The target was the manganese ABC transporter periplasmic-binding protein SitA, from Bacilli.

Target sequence: MIAKDPKNKEFYTKNLTSYINKLDKLDQEAKQKFSKIPENKKLIVTSEGCFKYFSKAYGVPSAYIWEINTEEEGTPEQTTSLVRKLKEGPTPSALFVESSVDDRPMKTISKETGISIYSKIFTDSIANKGEEGDSYYSMMKWNLDKIAEGLSQ

Starting minibinder sequence: GRKEKTISVFDVFWMFLMFMKELFKNDEINPDNLEEIVEEMMEEAVKEAQKDGYSDEQVEEYMEEFMKEFFLAN

Predicted complex (target, then binder):
């Protein structure tokens, strides 16, 4: 990808270094925000189970309605099971729905538990060009900000 | 479609950040080691995805898209 003349390598080195510094700052801010969330509220709840590395990075367990790549998404059994889990605890102050997923199963969870859907989050693709979250950096910032805000209520 | 999805873009990005923080702990990025560092990132991301049963191709595609933003967006 970048095995060209030295001028290109210096340019790429500077850009990568600058980008990583921005990410590190974002990561440090997120860690600070998540560390303030009480353990009995520290749970990210989404439709699909695809937050493994996020959970490791911030110490925020995840719960979901269905496994990624399952044949059935949003069955009564899946929703009943998650509702029971949320009533037993941890019980977060917010739910989230992926922008690429039918929100009706999560709306059922919201109704049954009284926990509001705080925001959409981006998991499969960035936002449309010109919208907030239309780059990988801004997607990450959107998700981190919304998750931290929702769980901190 | 969605049945072929094994890992989210958002979650792969955290895998990338985890590896970058570890690499920067011991070494400074410079033009002489840039290519080696990028190769190591790609190898570790694929290796980690393989341990979890995720698609190598999907992780590689996401990492290539991230690299475009890292190197060219500024």
């Amino acid at each position: 990808m970048i095995a060209k003349d030295p001028k290109n390598k210096e340019f790429y080195t500077k850009n990568l270094t600058s980008y990583i510094n921005k990410l590190d700052k974002l990561d440090q801010e997120a860690k600070q925000k998540f560390s303030k969330i009480p353990e009995n509220k520290k749970l990210i709840v989404t439709s699909e189970g695809c937050f493994k590395y996020f959970s490791k990075a911030y110490g925020v367990p995840s719960a979901y309605i269905w496994e990624i790549n399952t044949e059935e998404e949003g069955t009564p059994e899946q929703t009943t099971s998650l509702v029971r889990k949320l009533k037993e605890g941890p019980t977060p102050s917010a739910l989230f729905v992926e922008s690429s997923v039918d929100d009706r199963p999560m709306k059922t969870i919201s109704k049954e538990t009284g926990i509001s859907i705080y925001s959409k989050i981006f998991t499969d693709s960035i936002a449309n060009k010109g919208e907030e979250g239309d780059s990988y950096y801004s997607m990450m910032k959107w998700n981190l900000d919304k998750i931290a805000e929702g769980l901190s209520q | 479609g969605r049945k072929e999805k094994t890992i989210s873009v958002f979650d792969v990005f955290w895998m990338f950040l985890m590896f970058m923080k570890e690499l920067f702990k011991n070494d400074e990025i410079n033009p002489d080691n840039l290519e080696e560092i990028v190769e190591e990132m790609m190898e570790e991301a694929v290796k980690e995805a393989q341990k979890d049963g995720y698609s190598d191709e999907q992780v590689e595609e996401y990492m290539e898209e991230f690299m475009k933003e890292f190197f060219l967006a500024n």

All structures and binding outcomes here were computed, and none was tested by experiment.

## Variant 1: position 34

The first replacement was leucine 34 to alanine, in the binder's second helix, where the leucine had packed against target Ile2, Tyr12 and Thr13. Introduced into this binder, it was predicted to impair binding, and the starting design remained the parent sequence. Ala34 only grazed target Thr13 and Leu16, so a methyl group was probably too short to fill the site.

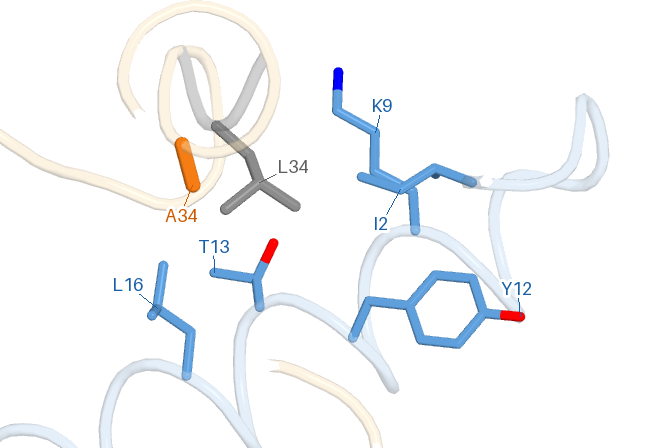
Leucine 34 to alanine near target Ile2, Tyr12, Thr13 and Leu16, with the old side chain gray, the new one orange and target residues blue. The close-ups each come from a single predicted structure, whose polar contacts are dashed; the discussion ignores those that don't recur across predictions.

## Variant 2: positions 30 and 64

Asparagine 30 to serine was paired with glutamate 64 to histidine. The loop asparagine had brushed target Thr13, while the third-helix glutamate had no lasting target contact. With both present, the binder's predicted hold stayed about the same, and neither was kept. The new residues were just as peripheral, which likely explained the tolerance.

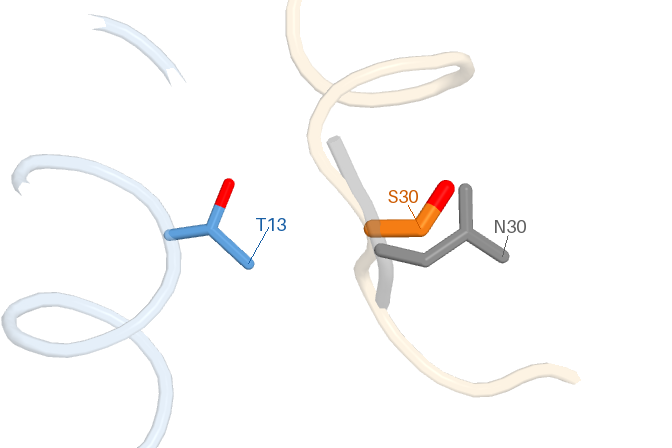
Asparagine 30 to serine beside target Thr13.

## Variant 3: position 24

Phenylalanine 24 to lysine removed a first-helix ring that had rested on target Ile20. Relative to the parent sequence, it seemed to leave predicted complex formation unaffected, and it was set aside. Lys24 hydrogen-bonded to target Asn21, perhaps compensating for the lost hydrophobic contact.

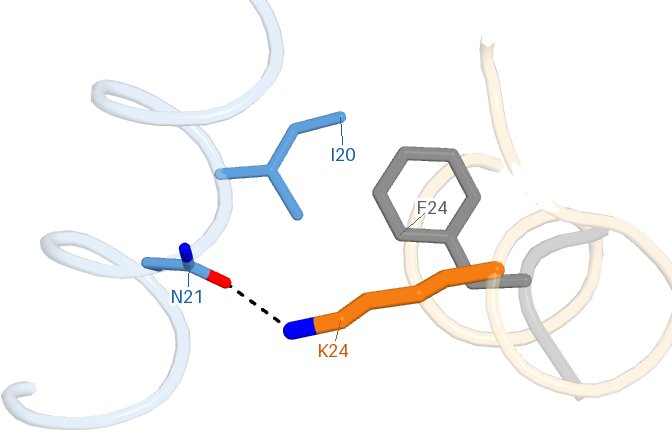
Phenylalanine 24 to lysine near target Ile20 and Asn21.

## Variant 4: positions 11 and 34

This variant combined aspartate 11 to serine with leucine 34 to glutamine. The first-helix aspartate had packed on target Phe51, Lys52 and Tyr53 and hydrogen-bonded to the backbone of Lys52, Tyr53 and Phe54; the leucine had touched target Ile2, Tyr12 and Thr13. Binding was expected to hold, and the parent sequence stayed.

Ser11 bonded to the backbone of target Cys50 instead. Gln34 preserved the leucine's packing and added hydrogen bonds to target Lys9 and Thr13, suggesting that a polar residue could serve here if it had enough reach.

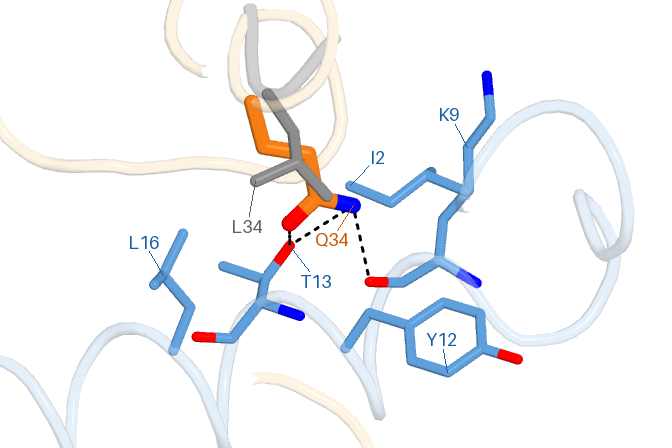
Leucine 34 to glutamine among target Ile2, Lys9, Tyr12 and Thr13.

## Variant 5: positions 3 and 69

Lysine 3 to serine accompanied glutamate 69 to lysine. The loop lysine had scarcely met target Asn69, whereas the third-helix glutamate had packed on target Ser135 and hydrogen-bonded to Tyr19 and the backbone of Tyr136 and Tyr137. The predicted effect on binding was a reduction, and the pair was dropped.

Ser3 made no stable contact, and Lys69 lay against target Ile126. An amine cannot accept hydrogen bonds as a carboxylate does, making position 69 the likelier cause, though it was not isolated.

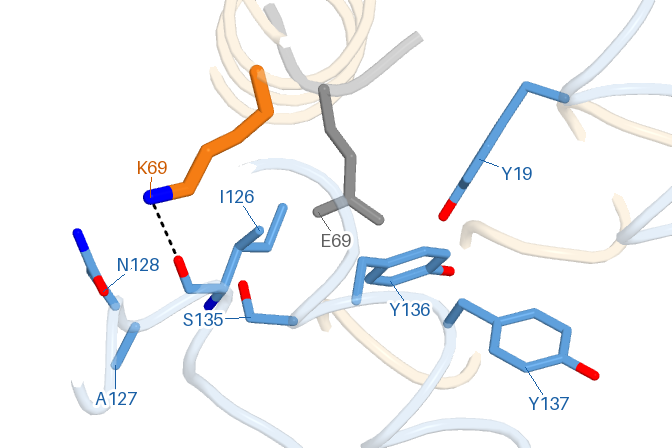
Glutamate 69 to lysine near target Tyr19, Ile126, Ser135, Tyr136 and Tyr137.

## Variant 6: positions 8, 13 and 15

The replacements were serine 8 to asparagine, phenylalanine 13 to leucine and methionine 15 to leucine. The loop serine had bonded to the backbone of target Cys50 and packed on Cys50 and Thr123. In the first helix, the phenylalanine had touched target Tyr19, Leu23, Tyr136 and Met140, and the methionine Tyr53. Together, the replacements improved predicted binding, and this variant became the parent sequence.

Asn8 retained the Cys50 bond, Leu15 stayed on Tyr53, and Leu13 touched only Met140. Binder Ala73 gained contacts with target Asn15 and Tyr19. A smaller residue 13 may have let the helices settle better, but no single replacement could be credited.

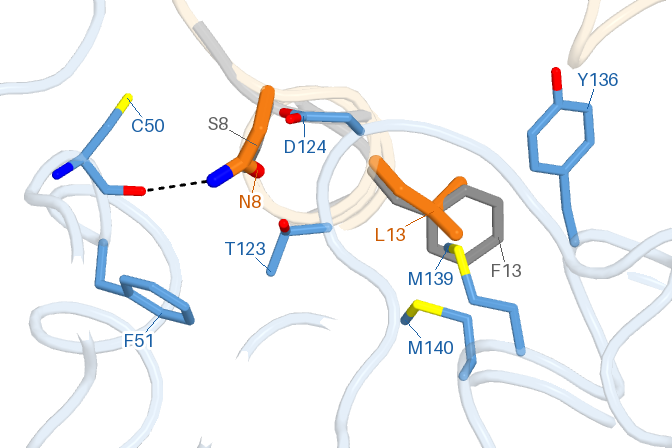
Serine 8 to asparagine and phenylalanine 13 to leucine near target Cys50, Thr123, Tyr136 and Met140.

## Variant 7: positions 13, 21 and 66

Leucine 13 to histidine came with lysine 21 to arginine and phenylalanine 66 to tyrosine. The leucine had touched target Met140, the first-helix lysine had formed salt bridges with target Asp24 and Asp27, and the third-helix phenylalanine had touched target Tyr136. With these present, the binder's hold was predicted to loosen, and all were discarded.

Arg21 kept the salt bridges, His13 added target Leu23, and Tyr66 added target Tyr19. Placing polar groups in hydrophobic surroundings may have cost more than the extra contacts returned.

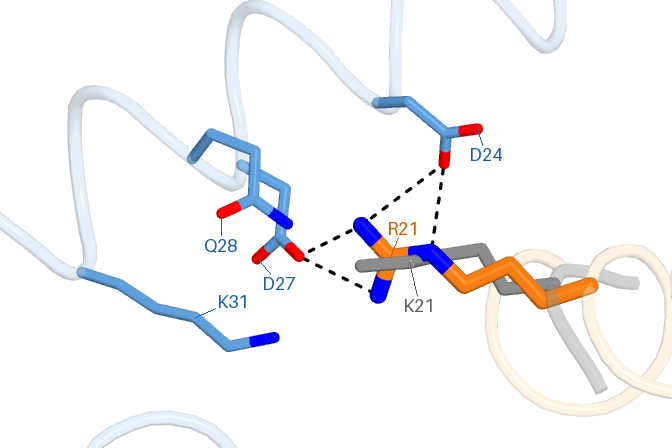
Lysine 21 to arginine near target Asp24, Asp27 and Lys31.

## Variant 8: positions 13, 34 and 48

This variant carried leucine 13 to valine, leucine 34 to tyrosine and glutamate 48 to lysine. Leu13 had packed on target Met140, Leu34 on target Tyr12 and Thr13, and the second-helix glutamate had skimmed target Tyr53. The combination seemed to disfavor predicted complex formation and was not kept.

Val13 still met Met140, Tyr34 exchanged Thr13 for target Lys9, and Lys48 remained marginal. Valine's weak helix preference or tyrosine's bulk could have contributed, but the contacts did not settle the cause.

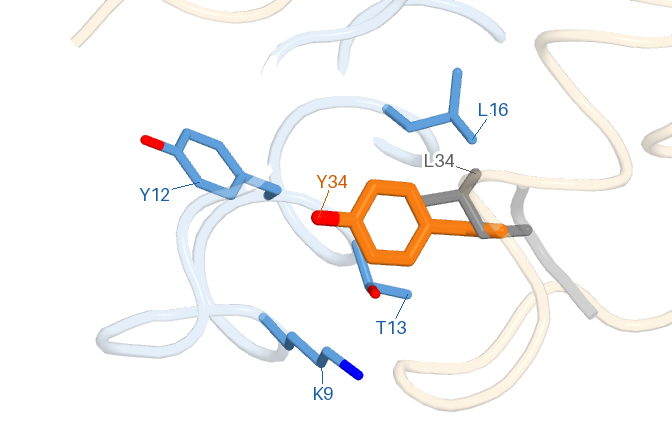
Leucine 34 to tyrosine near target Lys9, Tyr12 and Thr13.

## Variant 9: position 7

Isoleucine 7 to valine shortened a loop residue that had packed on target Cys50 and Tyr53. The model expected binding to hold, and the parent sequence was retained. Val7 lost that packing and only brushed target Ile68, implying that the isoleucine's contacts contributed little.

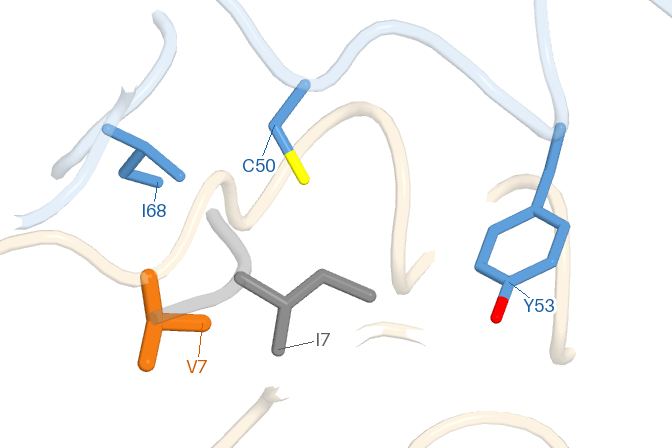
Isoleucine 7 to valine near target Cys50, Tyr53 and Ile68.

## Variant 10: positions 15, 65 and 69

Leucine 15 to glutamine was combined with glutamate 65 to aspartate and glutamate 69 to aspartate. Leu15 had touched target Tyr53, Glu65 in the third helix had touched target Tyr136, and Glu69 had bonded to target Tyr19, Tyr136 and Tyr137. Judged against the parent sequence, the effect was a reduction in predicted binding, so none was adopted.

Gln15 added a hydrogen bond to Tyr53, but Asp65 hardly reached Tyr136 and Asp69 lost the Tyr137 backbone bond. The shorter acids may have lacked reach despite their unchanged charge.

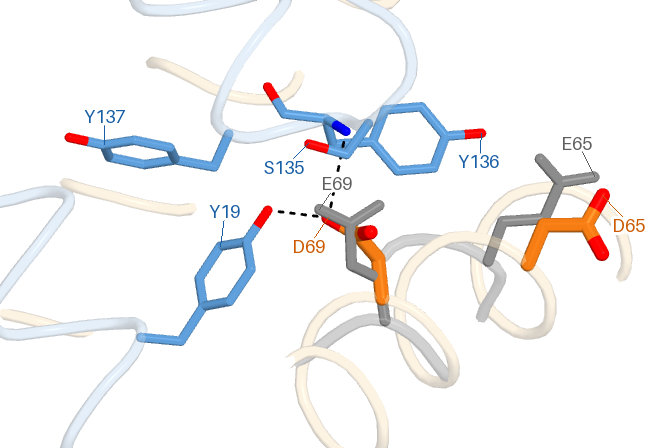
Glutamate 69 to aspartate and glutamate 65 to aspartate near target Tyr19, Ser135, Tyr136 and Tyr137.

## Variant 11: positions 11, 29 and 66

Aspartate 11 to serine was joined by isoleucine 29 to histidine and phenylalanine 66 to tyrosine. Asp11 had bonded to the target backbone from Lys52 to Phe54, the loop isoleucine had grazed target Thr13, and Phe66 had packed on target Tyr136. In this binder, the replacements were predicted to impair binding severely, and they were dropped.

No reliable bound arrangement emerged, so new contacts could not be assigned. Ser11 had been tolerated in variant 4, which pointed to the other replacements, the combination or the changed background.

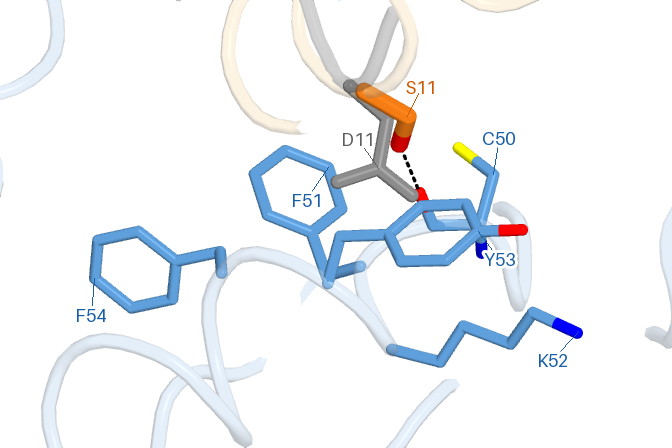
Aspartate 11 to serine near target Cys50, Phe51, Lys52, Tyr53 and Phe54.

## Variant 12: position 13

Leucine 13 to tryptophan enlarged a side chain that had touched target Met140. With tryptophan present, the binder's hold was expected to loosen, and leucine stayed.

Trp13 reached target Tyr19, Leu23, Tyr136 and Met140, as the original phenylalanine had, while binder Ala73 lost its bond to target Asn15. A large ring may have kept the third helix from seating well.

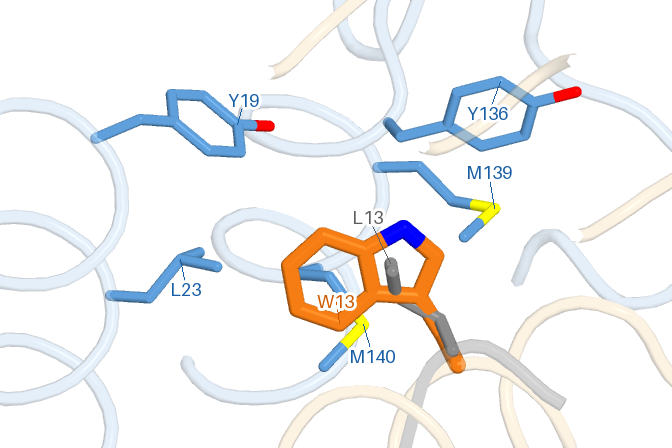
Leucine 13 to tryptophan among target Tyr19, Leu23, Tyr136 and Met140.

## Variant 13: position 71

Phenylalanine 71 to leucine altered the end of the third helix, where the residue had packed on target Tyr12 and Leu16 and bonded through its backbone to target Asn15. The replacement seemed to favor predicted complex formation and entered the parent sequence.

Leu71 kept the Tyr12 and Asn15 contacts and reached target Met1 and Ile2. Binder Met67 took up packing on Leu16, and binder Glu35 met target Ala3. The smaller side chain probably let its neighbors fit more closely.

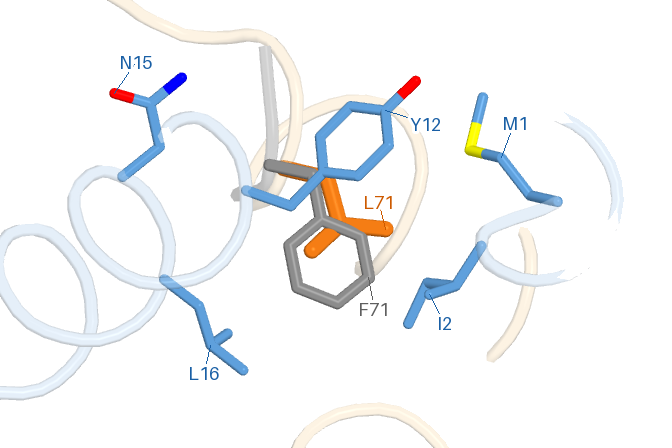
Phenylalanine 71 to leucine among target Met1, Ile2, Tyr12, Asn15 and Leu16.

## Variant 14: positions 13 and 49

Leucine 13 to isoleucine was paired with alanine 49 to serine. In this parent sequence, Leu13 had rested on target Tyr136, and the second-helix alanine had only skimmed target Tyr53. The model expected binding to fall sharply, and both were discarded.

Ile13 added target Met139 and Met140, and Ser49 stayed marginal, so the contacts did not explain the drop. Both new residues favor helices less than those they replaced and may have disturbed the binder's fold.

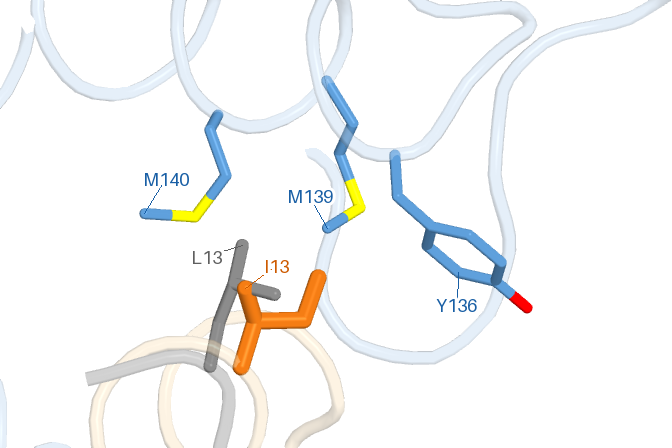
Leucine 13 to isoleucine near target Tyr136, Met139 and Met140.

## Variant 15: position 69

Glutamate 69 to leucine removed the carboxylate that had bonded to target Tyr19 and the Tyr136 backbone. Its predicted effect on binding was a reduction, and glutamate was retained.

Leu69 packed on target Gly133 and Tyr136 without those hydrogen bonds. Taken with the lysine and aspartate variants, this suggested that the site needed an acceptor of glutamate's length.

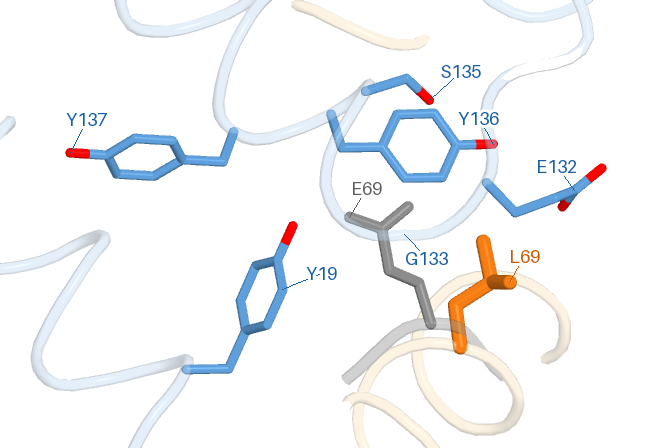
Glutamate 69 to leucine near target Tyr19, Gly133, Ser135 and Tyr136.

## Variant 16: positions 14 and 73

Tryptophan 14 to methionine accompanied alanine 73 to serine. The first-helix tryptophan had touched target Asp27, Tyr53, Phe54, Tyr58, Met140 and Leu144, while the tail alanine had packed on target Tyr19 and bonded through its backbone to Asn15. Introduced together, the replacements were predicted to improve binding, and both joined the parent sequence.

Met14 gave up Asp27 and Leu144, and Ser73 kept only Tyr19. However, binder Leu17 gained target Met140, binder Phe24 gained target Leu16, and binder Glu65 bonded to target Tyr136. Flexible methionine may have allowed closer seating, although its contribution was not separated from the serine's.

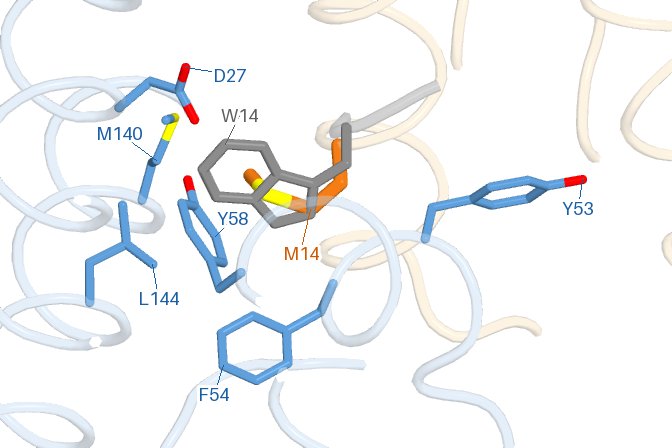
Tryptophan 14 to methionine among target Tyr53, Phe54, Tyr58 and Met140.

## Variant 17: positions 6, 20 and 74

The replacements were threonine 6 to arginine, methionine 20 to leucine and asparagine 74 to glutamine. The loop threonine had bonded to target Asn69, the first-helix methionine had packed on target Leu16 and Ile20, and the terminal asparagine had brushed target Asn15. With these present, the predicted hold was essentially unchanged, and they were not adopted.

Arg6 formed salt bridges with target Glu48, Glu73 and Asp124, while Leu20 lost Leu16 and Gln74 had no persistent contact. Lost packing, including that of binder Val9 on target Tyr136, may have offset the new charge pairs.

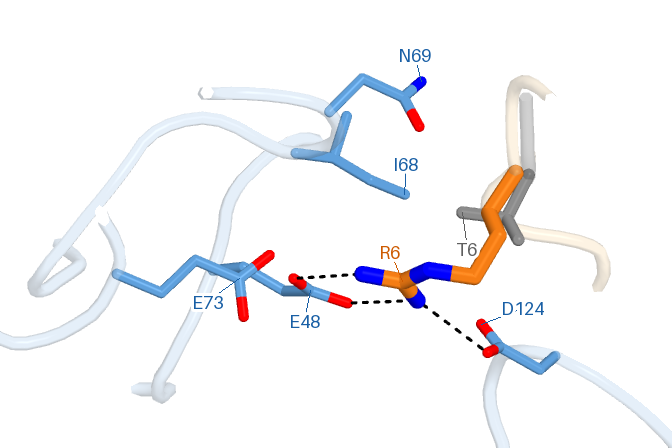
Threonine 6 to arginine near target Glu48, Asn69, Glu73 and Asp124.

## What the predictions favored

The best design was variant 16, which carried Asn8, Leu13, Met14, Leu15, Leu71 and Ser73. Its interface was modelled with confidence, and its predicted binding was far better than that of the starting design.

Final sequence: GRKEKTINVFDVLMLFLMFMKELFKNDEINPDNLEEIVEEMMEEAVKEAQKDGYSDEQVEEYMEEFMKEFLLSN

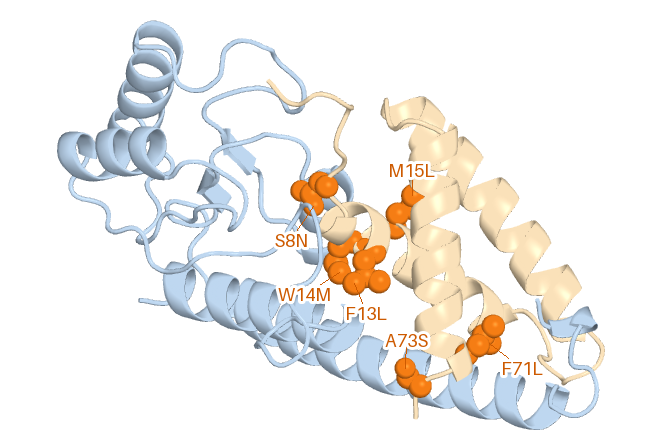
The final complex, with the target pale blue, the binder pale orange and side chains differing from the start shown as orange spheres.

The predictions favored hydrophobic side chains of moderate size. Binder Phe10, Leu13, Met14 and Leu17 covered the target surface around Phe54, Tyr136 and Met140, while binder Leu34 and Leu71 covered target Ile2 and Tyr12. Every gain included an aromatic residue becoming leucine or methionine, though only position 71 showed this alone. Position 34 appeared to need the reach of leucine or glutamine.

Among polar residues, the predictions favored binder Glu69, facing target Tyr19 and the Tyr136 backbone. Binder Asp11 bonded to the target backbone from Lys52 to Phe54, though serine was tolerated once, and binder Lys21 paired with target Asp24 and Asp27. Binder positions 7, 24, 30 and 64 accepted the changes tried.

The clearest things to avoid were alanine at 34, tryptophan at 13 and leucine at 69. Histidine, valine or isoleucine at 13, lysine or aspartate at 69, and tyrosine at 66 were also suspect, but appeared only in combinations. Additional contacts alone were no guarantee of better predicted binding.